The target was a hemerythrin-like domain-containing protein.

Target sequence: MAEVIWDNSLLIGVGLIDDQHKIWIDKFNKLASAVECRQGPYQISQTLSFLIDYTDLHFSTEEKHMAASSYHGLAAHKKKHDDLKDTLNELVRDYNEEGAYNALADHINNFLAKWLIDHIKQTDQKFGAFLREKKIEIKE

Starting nanobody, numbered sequentially along its chain: QLQLVESGGGLVQAGGSMRLSCAASGSISKYIMGWHRQAPGKQRELVAAILLGATNYDDSVKGRFTISRDNTKNTVYLQMNSLKVEDTAVYYCARESEGRGGGFYWGQGTQVTVSS

A model of the two together, with the target as the first chain:
Amino acid sequence: MAEVIWDNSLLIGVGLIDDQHKIWIDKFNKLASAVECRQGPYQISQTLSFLIDYTDLHFSTEEKHMAASSYHGLAAHKKKHDDLKDTLNELVRDYNEEGAYNALADHINNFLAKWLIDHIKQTDQKFGAFLREKKIEIKE
Amino acid sequence: QLQLVESGGGLVQAGGSMRLSCAASGSISKYIMGWHRQAPGKQRELVAAILLGATNYDDSVKGRFTISRDNTKNTVYLQMNSLKVEDTAVYYCARESEGRGGGFYWGQGTQVTVSS
């Protein structure tokens, strides 16, 4: 089973975003657990929707603050966000229309966990470093 | 049974570029597609994967390699830039299987050799 375990190597140093990353990981782990435990189709679909809704909120929060701070990497970062959102929306559609349980489980285990970790460590941490270099604080 | 055929491998000097292609005999559009590699005496390792538009890369190739796909041609590509001697390996195309257990269909591989 793919489980993402929080540790301090995932911190980007921005309290709001770090808190959102913890919640995002929790939503991901809840979906992975629901699929591993073979909960019913309704529960899996709801858990997937909760993850997608929170992903959208989290990405919007990051993009808002990147724009407000004039972060030079916003466009490249937003493209990664848009690509994942498109992937998640298609996974939801496929699951709801076809009940493709095994495909969803495979995508969670073999793709999404690594994507989430790498995005935090390789992409979001660059934004954190930018804010430290510019001495910009984000409080909300 | 799904067949995957890699092409584009060969010999290249360090710092050079190479593009691998993988033609699939069936649909790839909703499946994880990936490139893996195996250097002599080492385990096969993931290089890059793509699911719809989202991509994953191994840390050792990030910024140098780009995975892409053309669903109308059932073909996946790996653009390899700034090649290093340690990139020398047999490169395998993979597509996730339809069944339980999360297995992959594998191609037979194409050799990439990077000379210094």
């Amino acid at each position: 089973m793919a489980e993402v375990i929080w540790d301090n190597s995932l911190l980007i140093g921005v309290g709001l975003i770090d808190d959102q990353h913890k919640i995002w990981i929790d939503k991901f782990n809840k979906l992975a657990s629901a699929v591993e435990c073979r909960q019913g189709p309704y529960q899996i679909s709801q858990t997937l929707s909760f993850l997608i809704d929170y992903t959208d909120l989290h990405f919007s929060t990051e993009e808002k603050h990147m724009a407000a701070s004039s972060y030079h990497g916003l466009a490249a970062h937003k493209k990664k966000h848009d690509d994942l959102k498109d992937t998640l929306n298609e996974l939801v559609r496929d699951y709801n229309e076809e009940g493709a349980y095994n495909a969803l489980a495979d995508h969670i285990n073999n793709f999404l966990a690594k994507w989430l970790i790498d995005h935090i460590k390789q992409t979001d941490q660059k934004f954190g470093a930018f804010l430290r270099e510019k001495k910009i604080e984000i409080k909300e | 049974q799904l067949q995957l055929v890699e092409s584009g491998g060969g010999l290249v000097q360090a710092g050079g570029s190479m593009r691998l292609s993988c033609a699939a005999s069936g649909s790839i559009s909703k499946y994880i597609m990936g490139w893996h590699r195996q250097a002599p005496g080492k385990q096969r390792e993931l290089v890059a994967a793509i699911l719809l538009g989202a991509t994953n890369y191994d840390d050792s190739v990030k910024g140098r390699f780009t995975i892409s796909r053309d669903n109308t041609k059932n073909t996946v590509y790996l653009q390899m830039n700034s090649l290093k001697v340690e990139d020398t390996a047999v490169y395998y195309c993979a597509r996730e299987s339809e069944g339980r257990g999360g297995g992959f269909y594998w191609g037979q591989g194409t050799q990439v050799t990077v000379s210094s």

All structures and binding outcomes described here were computed predictions, not measurements.

In the L52P mutant, the predicted interaction with the target was greatly weakened. Binder L52, in CDR2, had rested against target T87 and E90, whereas the proline version could not be placed reliably. Proline offers less reach than leucine and restricts the backbone, so it may have both removed packing and distorted the loop. The starting design remained the incumbent.

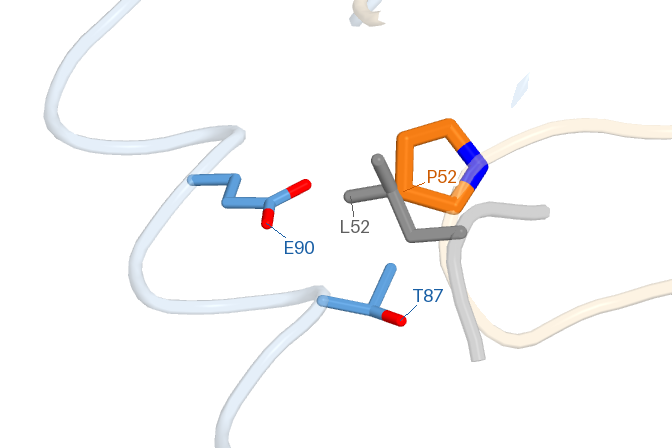
Close-up of L52P with target T87 and E90, showing the old side chain in gray, the new one in orange and target residues in blue. Throughout, dashed lines are the polar contacts of just the one model drawn; the description keeps to bonds found in a majority of the models.

When N56D was introduced into the incumbent, modelled binding was weakened. Binder N56, also in CDR2, had lain against target F111, K114 and W115, hydrogen bonding to the backbone of F111 and W115. The mutant gave no dependable binding geometry and was dropped. Aspartate is about the size of asparagine, so the likely problem was a negative charge against a partly aromatic surface.

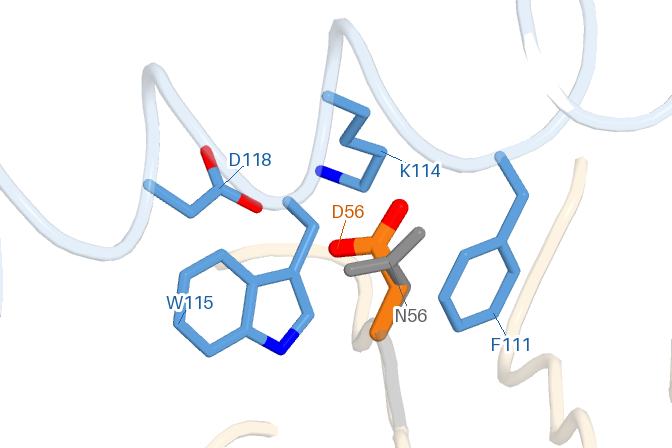
N56D overlaid on the incumbent's pose, with target F111, K114, W115 and D118.

The way I saw it, K30N was a loss for predicted binding. Binder K30, in CDR1, had leaned on target D94 and formed a salt bridge with it. The mutant's placement was uncertain, but a shorter, neutral asparagine presumably could not replace lysine's attraction to this acidic patch. K30 stayed.

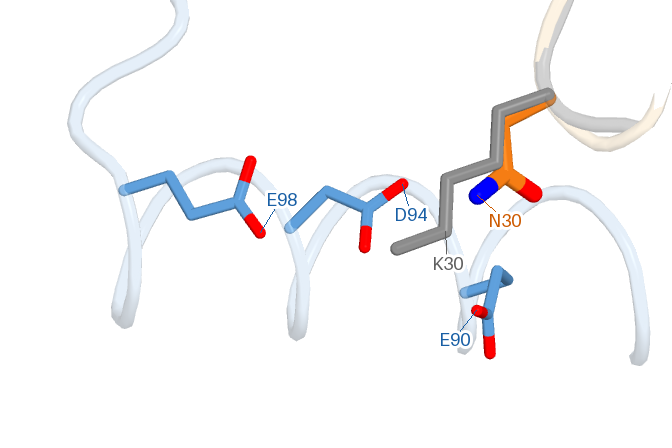
K30N overlaid on the incumbent's pose, with target E90, D94 and E98.

The L51D mutant was compared with the incumbent, and its computed binding was judged far worse. Binder L51, in CDR2, had nestled against target T87, H107 and F111 while its backbone hydrogen bonded to T87. No trustworthy complex emerged with aspartate, and the swap was discarded. Stripping water from a carboxylate is costly, which probably made it a poor substitute for leucine beside these rings.

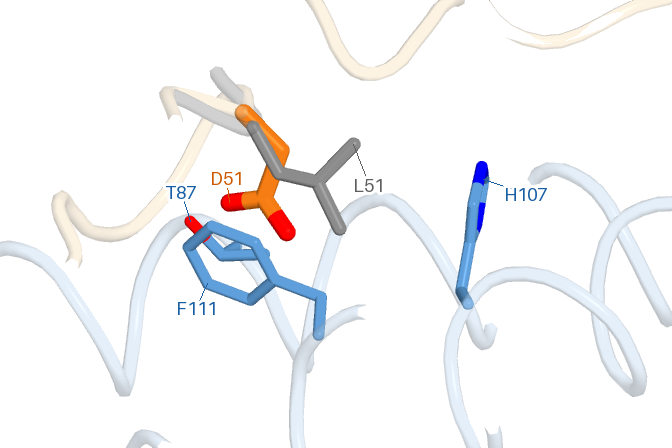
L51D overlaid on the incumbent's pose, with target T87, H107 and F111.

In the L52E mutant, the modelled interaction was severely weakened. Leucine's contacts with target T87 and E90 gave way to an arrangement too uncertain to interpret. Glutamate would have put a negative charge beside target E90, so repulsion and lost nonpolar packing were both plausible causes. The starting design still stood.

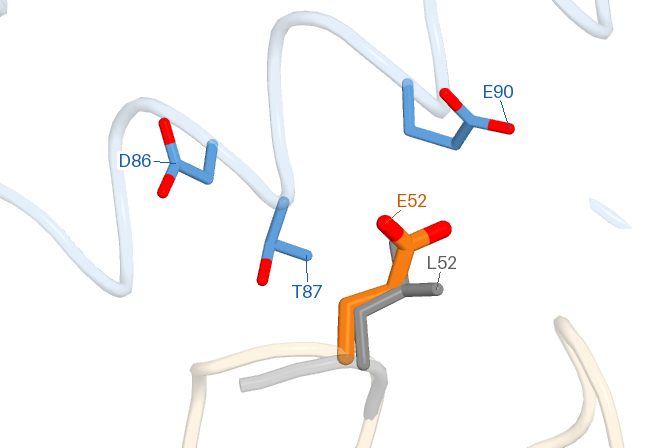
L52E overlaid on the incumbent's pose, with target D86, T87 and E90.

When R100G was introduced, predicted binding was greatly improved. Binder R100, in CDR3, had touched target N102 but also sat near the positive charge of target R38. Glycine only grazed target N102 and D106, while binder K30 gained a backbone-mediated hydrogen bond with target H107. Relief of charge repulsion, perhaps helped by a more flexible loop, seemed to outweigh the lost packing: a side chain can touch the target and still be a liability. This mutant became the incumbent.

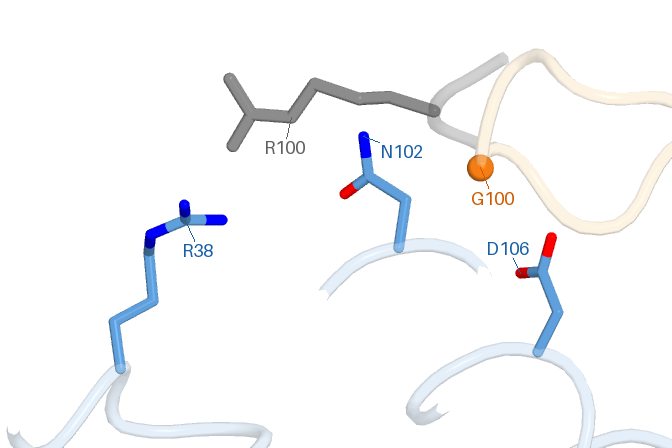
Close-up of R100G with target R38, N102 and D106.

As I read the prediction, E96R was a large loss for binding. Binder E96, in CDR3, had hydrogen bonded to target H107 while lying near the negatively charged target D106. Reversing the charge might have eased that repulsion, yet the mutant could not be positioned with confidence. Arginine may have been too long, or unable to reproduce the bond to histidine. A nearby like charge was therefore not reason enough to replace a residue, and E96 was kept.

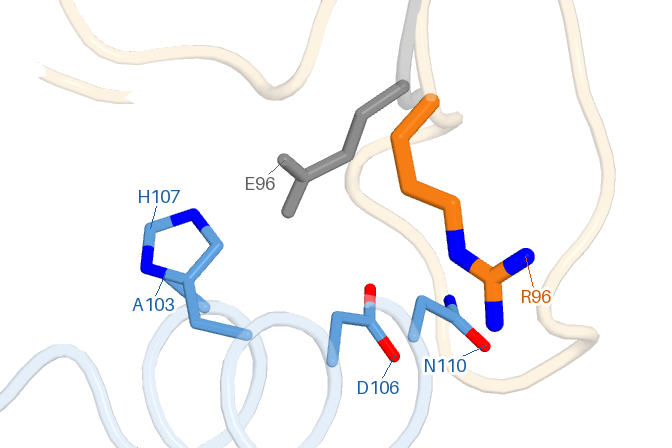
E96R overlaid on the incumbent's pose, with target A103, D106, H107 and N110.

The N56Y mutant was weighed against the incumbent, and its predicted binding was judged far worse. Binder N56 had contacted target F111, K114 and W115 and bonded to the F111 backbone. Tyrosine instead lay against target K114 and D118, giving up the aromatic partners, which suggested that its ring was too bulky for the original niche. Binder G102 gained a backbone hydrogen bond to target N110, and binder F104 settled against the same residue, but these additions did not rescue the swap.

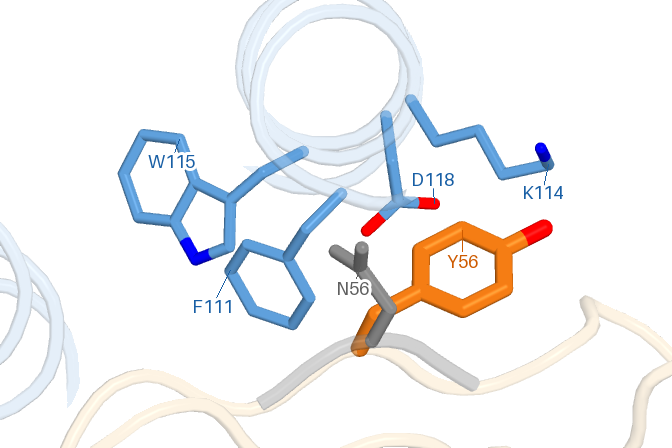
Close-up of N56Y with target F111, K114, W115 and D118.

In the Y57S mutant, the computed interaction was preserved. Binder Y57, in CDR2, had only brushed target K114 and D118, and serine made similarly faint contact with target Q122. Binder N56 lost its bond to the target F111 backbone and its packing against K114, but bonded to D118. Meanwhile, binder L52 reached target L91 and binder D59 pressed against target Q122. These shifts apparently balanced out, and the incumbent was retained.

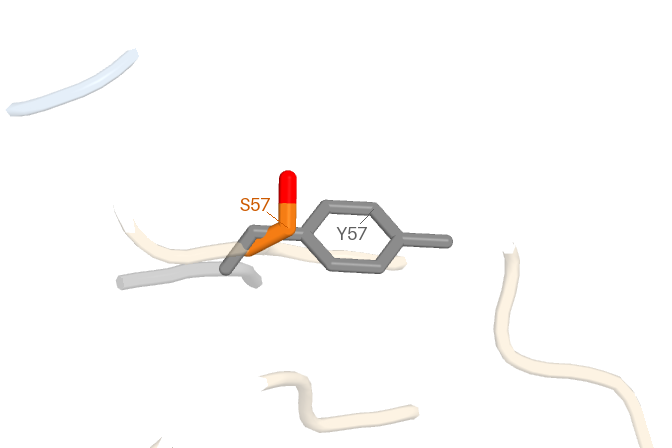
Close-up of Y57S, with no target residue near enough to be drawn.

When N56L was introduced, expected binding was left essentially unchanged. Leucine kept the packing against target F111, K114 and W115 without asparagine's hydrogen bond, and binder D59 gained contact with target Q122. Alongside the aspartate and tyrosine results, this suggested that position 56 needed a neutral side chain of moderate size more than it needed that bond. The swap was not carried forward.

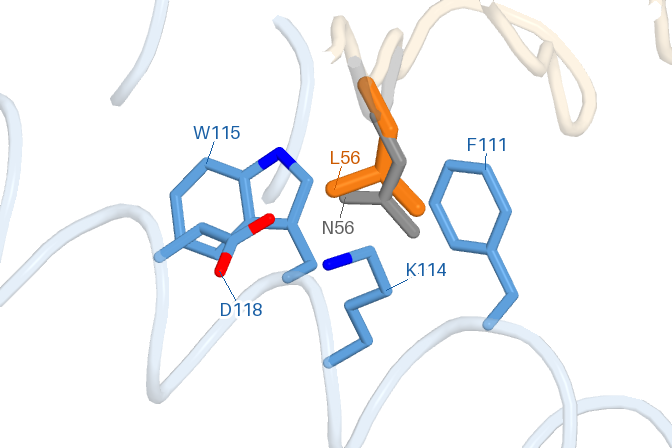
Close-up of N56L with target F111, K114, W115 and D118.

To my eye, T55Y was a loss for modelled binding. Binder T55, in CDR2, had skimmed target F111 and W115. Tyrosine kept those light contacts and added equally light ones with target K80 and D83, while binder F104 came to rest on target N110. The contacts did not explain the decline. Threonine stayed.

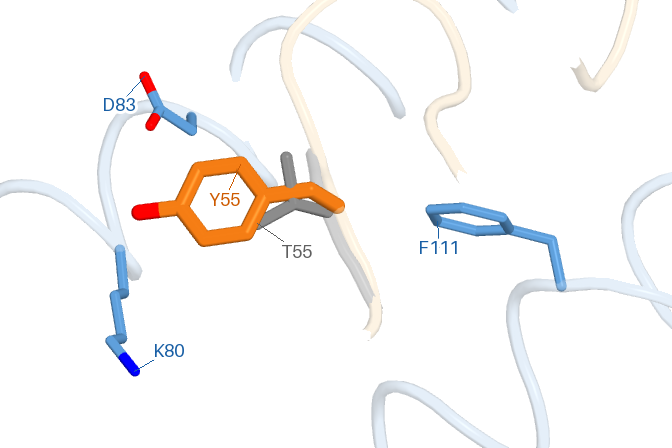
Close-up of T55Y with target K80, D83 and F111.

The G53A mutant was set against the incumbent, and its predicted binding was judged better. Binder G53, in CDR2, had made a backbone hydrogen bond to target T87. Alanine preserved it and added packing against target D83, while binder L52 gained contact with target L91. The methyl group probably filled a little free space and may also have steadied the loop. G53A joined R100G in the incumbent.

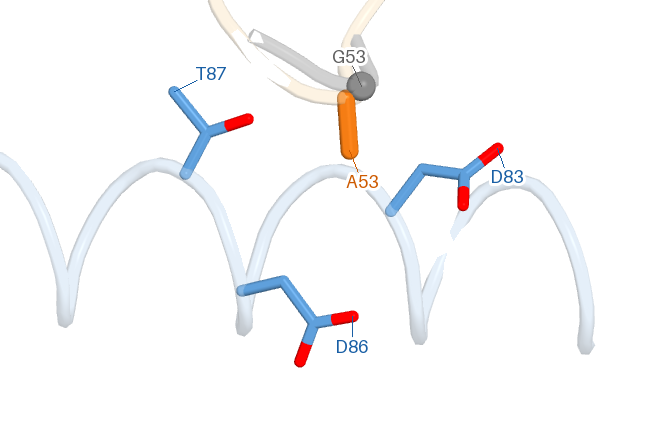
Close-up of G53A with target D83, D86 and T87.

In the L52Y mutant, the predicted interaction was strengthened. Tyrosine retained leucine's contacts with target T87, E90 and L91 and added a hydrogen bond to target D94. Binder L51 also reached target L91, although binder K30 lost its packing and salt bridge with D94. Unlike proline or glutamate, tyrosine offered a broad, uncharged surface with a polar tip, which plausibly suited this mixed nonpolar and acidic stretch of helix. The incumbent now carried L52Y+G53A+R100G.

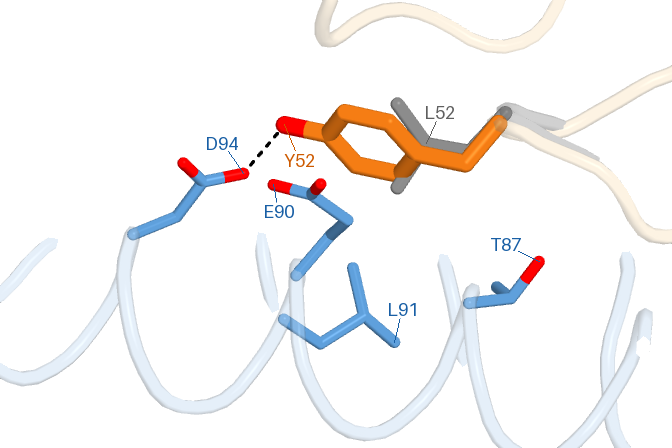
Close-up of L52Y with target T87, E90, L91 and D94.

When Y57F was introduced, modelled binding stayed about the same. Both rings made only glancing contact with target K114 and D118. Removing the hydroxyl thus mattered little, in keeping with the serine result and a peripheral role for this binder side chain. The incumbent kept Y57.

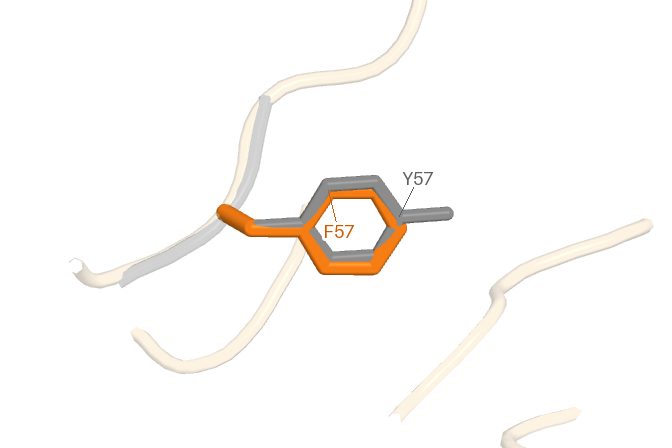
Close-up of Y57F, with no target residue near enough to be drawn.

The way I saw it, A54D was a heavy loss for predicted binding. Binder A54, in CDR2, had fitted against target L84, T87 and F111, with a backbone hydrogen bond to T87. Aspartate still touched T87 and hydrogen bonded to it and to target H107, but lost L84 and F111. Binder L51 also lost its backbone bond to target T87 and its contact with target L91. A larger, charged group seemed to have unsettled a snug hydrophobic site, at a cost that new polar contacts could not repay. The swap was rejected.

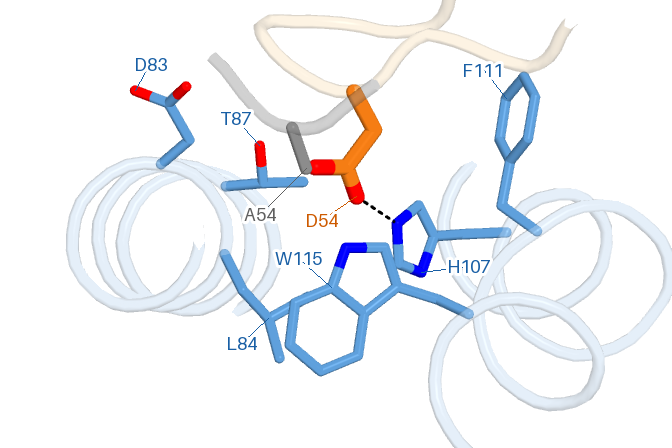
Close-up of A54D with target D83, L84, T87, H107, F111 and W115.

The best design overall was L52Y+G53A+R100G, which was predicted to bind far better than the start and had a confidently modelled interface.

Final sequence: QLQLVESGGGLVQAGGSMRLSCAASGSISKYIMGWHRQAPGKQRELVAAILYAATNYDDSVKGRFTISRDNTKNTVYLQMNSLKVEDTAVYYCARESEGGGGGFYWGQGTQVTVSS

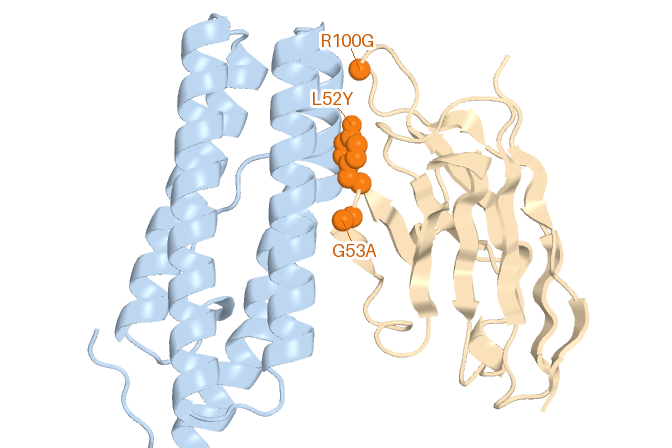
The whole final complex, with the target in pale blue, the binder in pale orange and the side chains that differ from the start as orange spheres.

The predictions favored a binder whose CDR2 laid uncharged side chains against the target helices around T87, L91 and F111. That meant hydrophobic leucine at binder position 51, tyrosine at 52 to reach target D94, and small alanines at 53 and 54, with the loop's backbone bonded to target T87. Position 56 suited a medium-sized neutral residue, either asparagine or leucine, while 57 tolerated both serine and phenylalanine.

Outside CDR2, the models favored binder K30, which ended up paired with target E98, and binder E96, bonded to target H107. At position 100 they preferred glycine, whose backbone bonded to target D106 in the final complex. Binder I32, L46, A49, D59 and K62 also contacted the target, but were never varied. The changes to avoid, by these predictions, were acidic residues at 51, 52, 54 or 56, proline at 52, tyrosine at 55 or 56, asparagine at 30, and arginine at 96 or 100.